Designing a minibinder against plasmid maintenance system killer protein

The target is plasmid maintenance system killer protein, the toxin of a bacterial toxin-antitoxin pair.

Target sequence: MIRSFRDRRTALVWEGRQSRRLPPDIQSTALRELRMIAAAARLEDLRVPPNNRLEQLHGDRAGQHSIRINQQWRICFGWSEGGADDVEIVD

Starting binder, 70 residues: MKRKIEVKEEDGVFDVLVDGYKVAYVFPSEDEDDWRIYLRNSNGNPEITAESLTEEEKRRIREAIREALQ

Predicted structure:
């Protein structure tokens, strides 16, 4: 379950709309990864497929996790109680 | 005394601001019961969140969006 988004462009992708602030060629993959986050019951569910490369983040994003869209782009999110918060597509 | 509520439209999506802080994104549709509302909880002021909106504030937001859609 996704409870909140960090920015408009991520919410646009979730709605199936194109965001002008993101490369067009990543948006379908980004939506697929967002749907995996929304469907996950536990954080560990996101370790599959392994190409997600689920990571715990540190520093300014301590307490957050990420999964990859590609080598440049990823989705960052907080996780608690079976859901994701402040979901954000970042480069 | 009342918190300032603004709605700003871009590309058919409304940003909802309370005292200048974004708290939500609204995706309207023809049926108001089907409007999609996405929360934004990390806006730099923990006292101003979508969860802190009163029922009166929610009503004012819906009215503002309705007027903008006319």
């Amino acid at each position: 379950m996704i409870r909140s988004f960090r920015d408009r462009r991520t919410a646009l992708v979730w709605e199936g709309r194109q965001s002008r602030r993101l490369p067009p060629d990543i948006q379908s993959t980004a939506l697929r990864e967002l749907r995996m986050i929304a469907a996950a019951a536990r954080l560990e569910d996101l370790r599959v497929p392994p190409n997600n490369r689920l990571e715990q983040l540190h520093g300014d994003r301590a307490g957050q996790h990420s999964i990859r869209i590609n080598q440049q782009w990823r989705i960052c999110f907080g996780w608690s109680e079976g859901g994701a918060d402040d979901v954000e597509i970042v480069d | 005394m009342k918190r300032k509520i603004e709605v700003k439209e871009e590309d058919g999506v409304f940003d909802v601001l309370v005292d200048g802080y974004k708290v939500a994104y609204v995706f309207p549709s023809e049926d108001e019961d089907d409007w999609r509302i996405y929360l934004r909880n990390s806006n730099g002021n923990p006292e101003i969140t979508a969860e802190s909106l009163t029922e009166e504030e929610k009503r004012r937001i819906r009215e503002a969006i309705r007027e903008a859609l006319q």

The site lies mainly near the target's N-terminus. A loop carrying Phe5 and Arg6 leads into a helix, where nonpolar Ala11, Leu12 and Trp14 sit among the charges of Arg8 and Glu15. An arginine-rich loop follows, and Asp85 and Asp86 contribute from the other end of the chain. The binder faces this surface with four strands and their loops. All structures and outcomes here are computed, and none has been tested experimentally. Each trial is compared with the parent, the best design so far.

Trial 1, Y25D/S42Q, lowers computed binding. In the parent, Tyr25 on strand 3 rests against target Asp7 and Arg8, while loop residue Ser42 makes a backbone hydrogen bond to target Arg6. The variant cannot be placed reliably, so its contacts are unknown. Losing the broad ring is a plausible cost, although either replacement could be responsible.

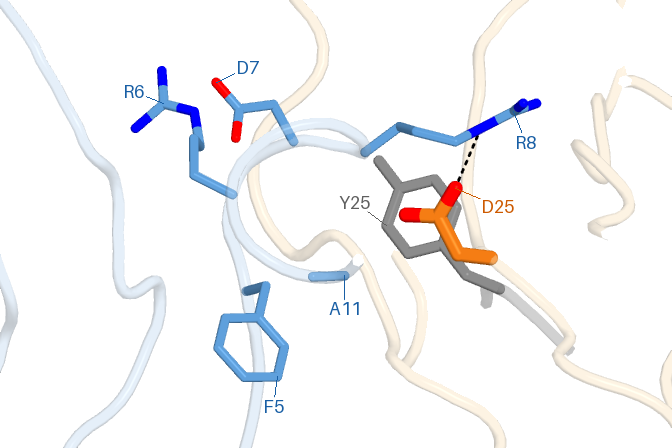
Y25D near target Asp7 and Arg8, with the old side chain in gray, the new one in orange and target residues in blue. Each close-up shows one of several predicted models, with close polar atoms joined by dashes; the text counts only contacts that most of the models share.

Trial 2, F27A/N41R, comes out behind in the prediction. Binder Phe27 on strand 3 covers target Ala11, Leu12, Glu15 and Arg17, whereas loop residue Asn41 only grazes target Ser4 and Asp86. No dependable complex emerges, but alanine's methyl group would presumably leave much of the helix patch uncovered.

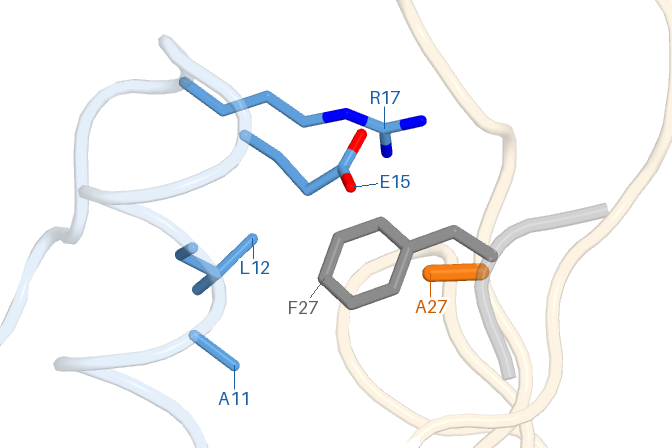
F27A, overlaid on the parent's pose, with target Ala11, Leu12, Glu15 and Arg17.

In trial 3, D15F/R36I, the modelled interaction gets weaker. The parent's Asp15 on strand 2 forms a salt bridge with target Arg8, and its Arg36 on strand 4 forms another with target Glu15. The new arrangement is uncertain, but neither hydrophobic replacement can supply a partner charge.

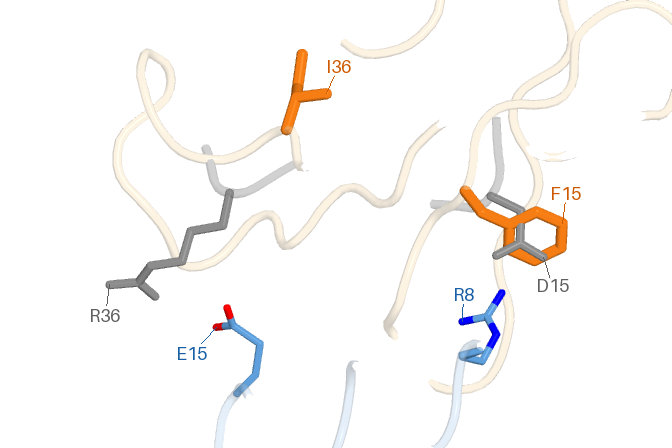
D15F/R36I, overlaid on the parent's pose, with target Arg8 and Glu15.

Trial 4, E10A/R36G, is expected to hurt. Binder Glu10 on strand 1 holds target Arg8 through packing, a salt bridge and a backbone hydrogen bond. The variant, which finds no clear position on the target, gives up charges facing both Arg8 and Glu15. Glycine may also loosen strand 4.

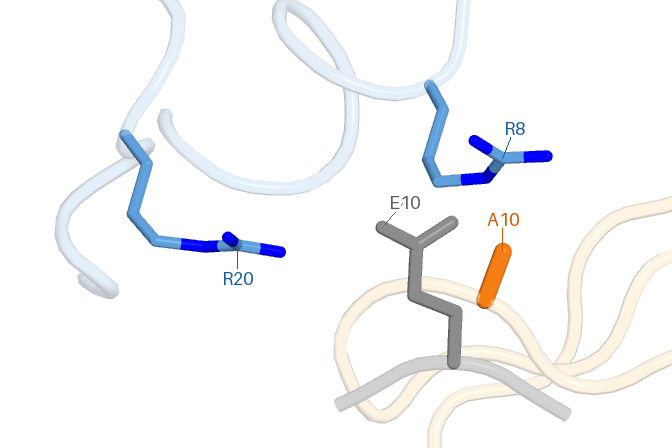
E10A with target Arg8 and Arg20.

Trial 5, R36E/R40K, is computed to be unfavorable. Binder position 36 turns negative where it had paired with target Glu15, inviting repulsion. Farther along strand 4, lysine may not reproduce the hydrogen bond from Arg40 to the backbone of target Arg6. Both ideas are inferences, since the variant's placement is unresolved.

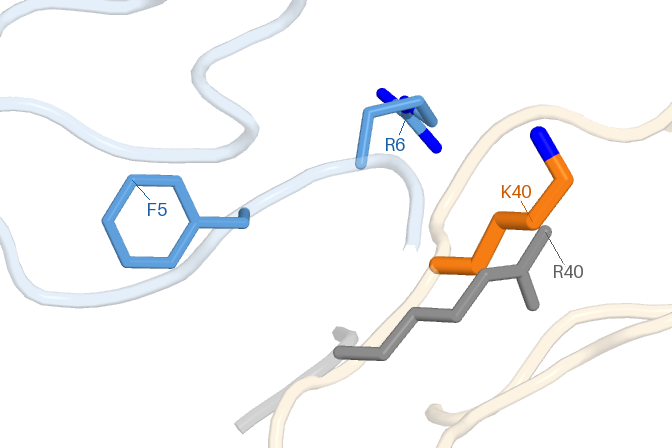
R40K with target Phe5 and Arg6.

Trial 6 makes R40E alone, and computed binding goes down. Binder Arg40 lies close to the positive charge of target Arg6, so charge alone would argue for glutamate. However, a carboxylate cannot donate arginine's hydrogen bond to the target backbone. That bond may matter more than the repulsion, though there is no trustworthy pose to confirm it.

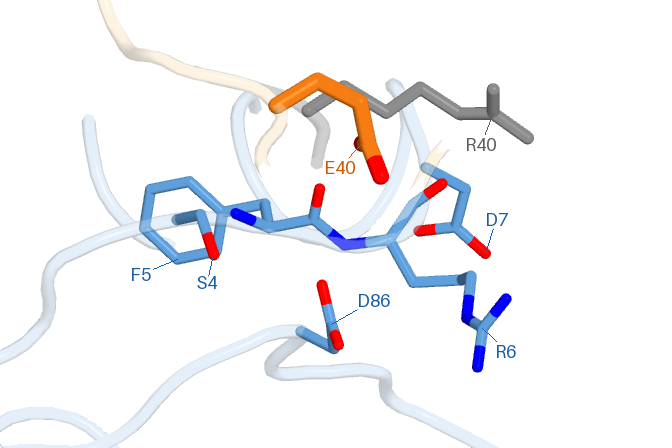
R40E with target Ser4, Phe5, Arg6, Asp7 and Asp86.

Trial 7, D15I/R40K, falls behind in the prediction. Isoleucine removes the charge with which binder Asp15 engages target Arg8, and lysine offers less reach and fewer hydrogen bond donors than Arg40. The new contacts cannot be read with confidence, nor the two effects separated.

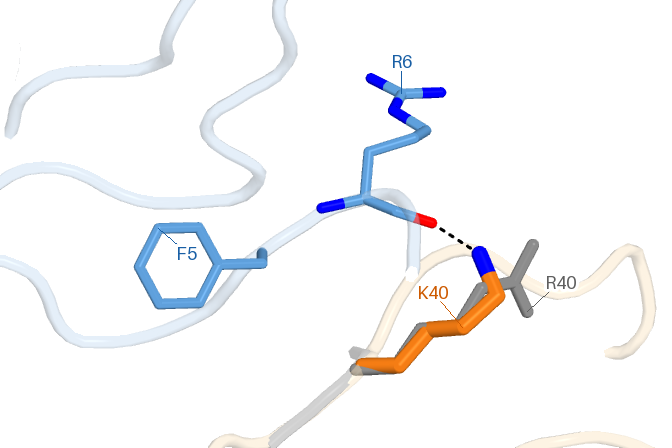
R40K beside target Phe5 and Arg6.

Trial 8, F27V/L39M, weakens the modelled interaction. Binder Leu39 on strand 4 pairs backbone to backbone with target Phe5, which methionine could in principle also do. Valine seems too small to span the helix patch under Phe27, but the variant has no settled pose to show this. The starting design remains the parent.

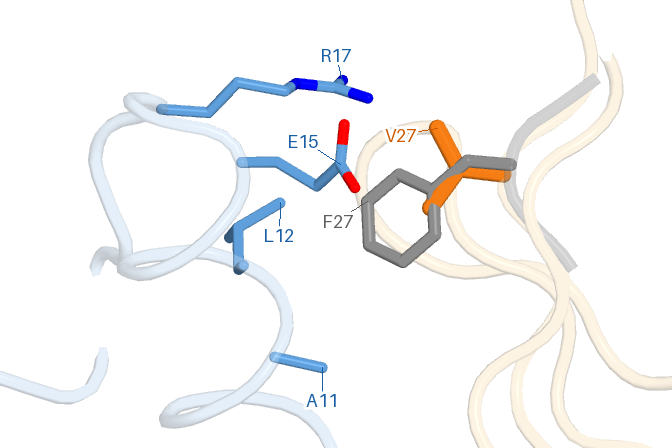
F27V with target Ala11, Leu12, Glu15 and Arg17.

In trial 9, D11E, computed binding goes up sharply. Asp11, in a binder loop, only brushes target Arg17. Glu11 forms salt bridges with target Arg8 and Arg20, packs against Leu12 and Arg20, and hydrogen bonds to Ser19 and the Arg20 backbone, while its own backbone bonds to Arg17. One extra methylene apparently brings the same charge within reach of these partners. Elsewhere, binder Val13 now touches target Arg8, binder Lys22 comes near that arginine's like charge, and binder Glu10 loses its backbone bond to it. This variant becomes the parent.

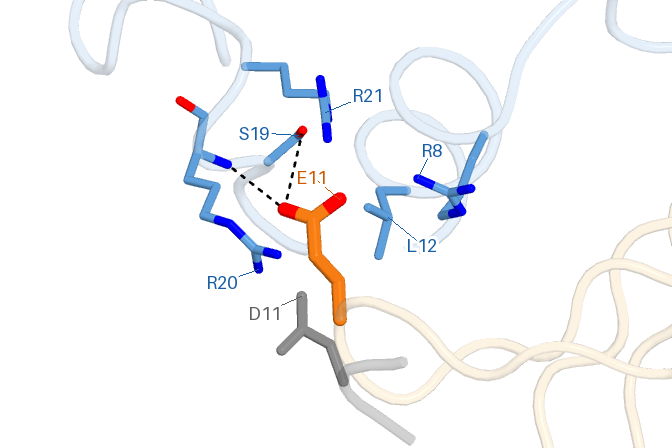
D11E with target Arg8, Leu12, Ser19, Arg20 and Arg21.

Trial 10, Y25F/N41K, comes out ahead in the prediction. In this parent, Tyr25 hydrogen bonds to the backbone of target Arg6. Phenylalanine gives up that bond but lies against Arg6 as well as Asp7 and Arg8. Binder Lys41 keeps the backbone bond that Asn41 makes to target Asp86 and adds packing and a salt bridge with Asp85. Either the ring contact or the new charge pair could explain the gain, and both replacements are carried forward.

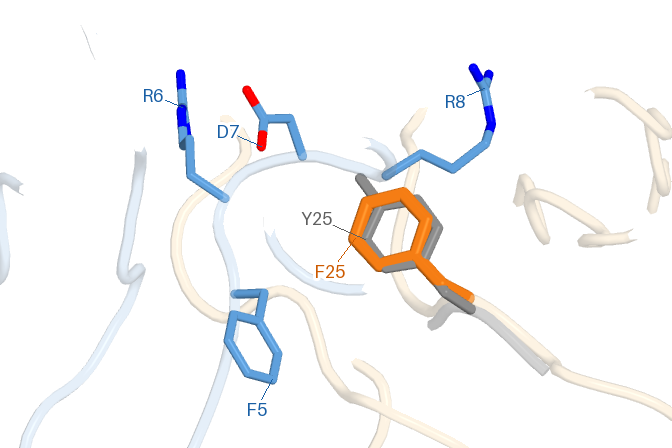
Y25F with target Phe5, Arg6, Asp7 and Arg8.

Trial 11, D33S, leaves computed binding about the same. Neither residue at this binder loop position makes lasting contact with the target, which fits the neutral result. The parent keeps Asp33.

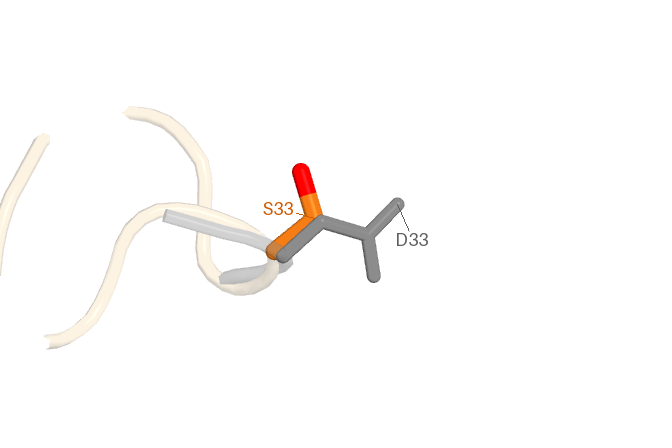
D33S, with no target residue close enough to draw.

Trial 12, F27P/S42R, is computed to be strongly unfavorable. Proline removes the ring covering the target helix and, lacking a backbone NH, may disrupt strand 3. Arginine removes the hydroxyl of binder Ser42, which in this parent hydrogen bonds to target Asp86. No credible bound arrangement shows which matters more.

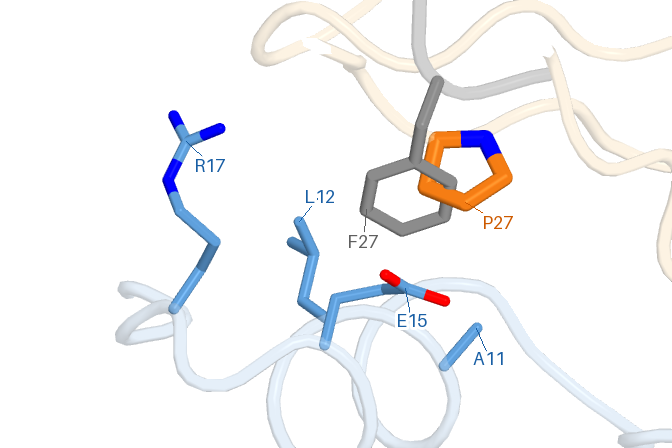
F27P with target Ala11, Leu12, Glu15 and Arg17.

With trial 13, E11Q/R36N, the modelled interaction gets much weaker. Binder Gln11 still hydrogen bonds to the target loop, but loses the Arg8 salt bridge, the Ser19 bond and the Leu12 contact. Binder Asn36 still touches target Glu15, with a hydrogen bond in place of the salt bridge. New backbone bonds from binder Glu10 and Val13 to target Arg8 do not compensate, suggesting that charge matters at one or both replaced positions.

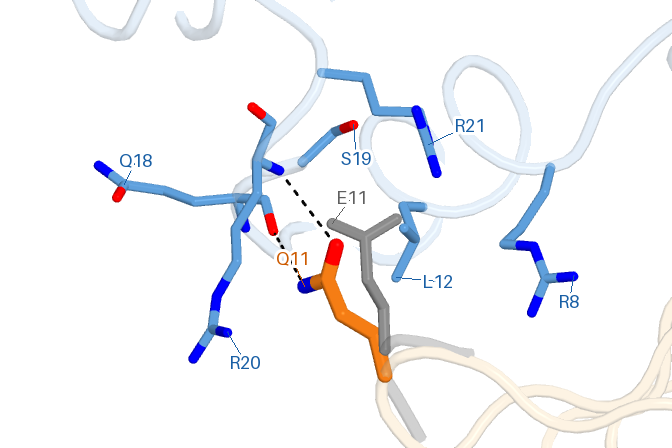
E11Q with target Arg8, Leu12, Gln18, Ser19 and Arg20.

Trial 14, G12I/F27Y, lands far behind in the prediction. Binder Gly12 hardly meets target Arg17, but its loop may need a backbone shape that isoleucine adopts poorly. Tyrosine keeps the ring at position 27 while adding a hydroxyl that the partly nonpolar patch may not accommodate. With the docking uncertain, the cause stays open.

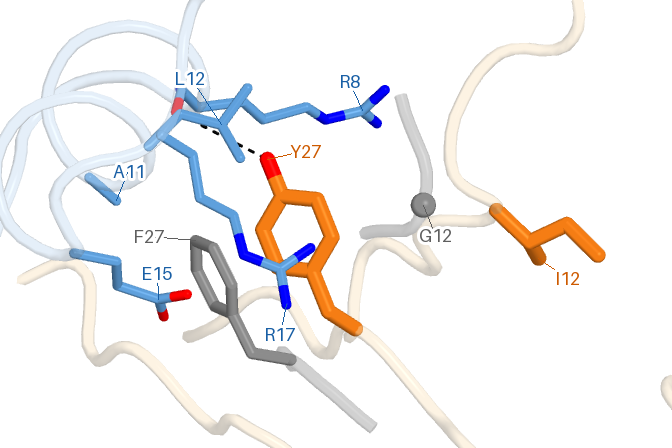
G12I/F27Y with target Arg8, Ala11, Leu12, Glu15 and Arg17.

Trial 15, Y38F/S42Y, is expected to hurt. On strand 4, Phe38 retains the packing of Tyr38 against target Phe5, Trp14 and Glu15, but loses the hydrogen bond to Glu15. Binder Tyr42 keeps serine's backbone bonds while losing its side-chain bond to target Asp86, and binder Phe27 slips away from target Arg17. The lost hydrogen bonds are likely contributors.

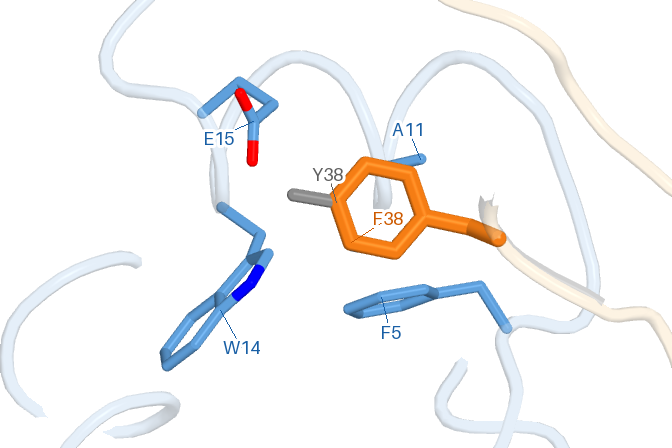
Y38F with target Phe5, Ala11, Trp14 and Glu15.

Trial 16, K22L/L39I, strengthens the modelled interaction. On strand 3, Leu22 makes no persistent target contact, but it removes a positive charge near target Arg8. Binder Ile39, a beta-branched residue well suited to strands, keeps the backbone pairing with target Phe5 and adds contact with Ser4. Reduced repulsion and added packing may both contribute, and this variant becomes the parent.

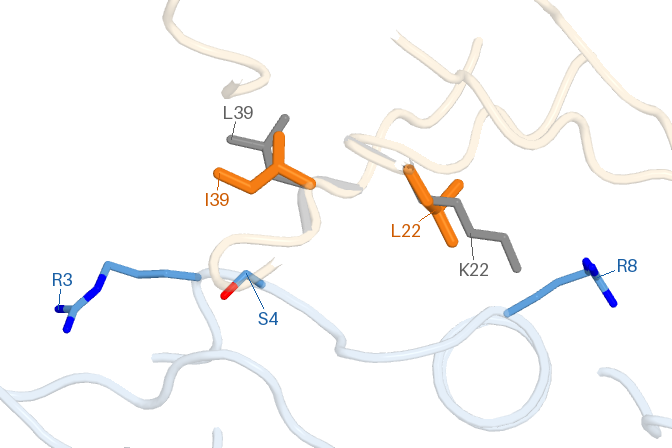
K22L/L39I with target Arg3, Ser4 and Arg8.

In trial 17, E11D/Y38M, computed binding drops steeply. The shorter binder Asp11 forms a salt bridge with target Arg20 but loses glutamate's contacts with Arg8, Leu12 and Ser19. Binder Met38 lies against target Phe5, Ala11, Trp14 and Glu15 without tyrosine's hydrogen bond. Trial 9 points to the shortening as a cost, though methionine may add to it.

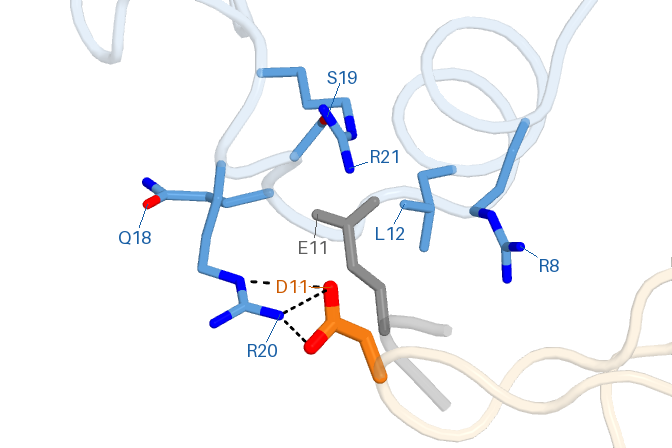
E11D with target Arg8, Leu12, Ser19 and Arg20.

The best design of the series is that of trial 16, which carries D11E/K22L/Y25F/L39I/N41K and comes out far ahead of the start, with a confidently predicted interface.

Its sequence: MKRKIEVKEEEGVFDVLVDGYLVAFVFPSEDEDDWRIYIRKSNGNPEITAESLTEEEKRRIREAIREALQ

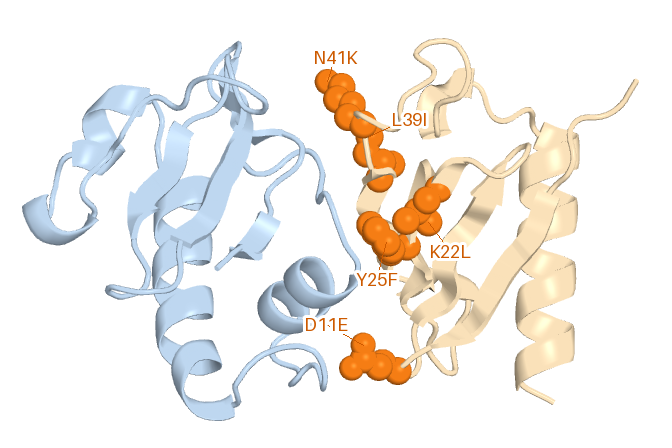
The whole final complex, with the target in pale blue, the binder in pale orange and side chains that differ from the start as orange spheres.

The predictions favor a binder that meets target Arg8 with acidic side chains at positions 10, 11 and 15. The clearest preference is for glutamate at 11, long enough to engage both Arg8 and the target loop at Ser19 and Arg20. Binder Phe25, Phe27 and Tyr38 supply aromatic packing, while the Tyr38 hydroxyl and Arg36 hold target Glu15. Binder Ile39 and Arg40 bond to the target backbone at Phe5 and Arg6, and binder Lys41 and Ser42 give target Asp85 and Asp86 a positive charge and a small hydrogen bond donor. An uncharged residue appears to suit binder position 22.

The predictions argue against shortening Glu11 or making position 40 acidic. With less certainty, because the evidence comes from paired replacements, they also disfavor removing the binder's charges at 10, 11, 15 or 36, giving up the ring at 25, replacing Phe27, and losing the side-chain hydrogen bonds of Tyr38 and Ser42.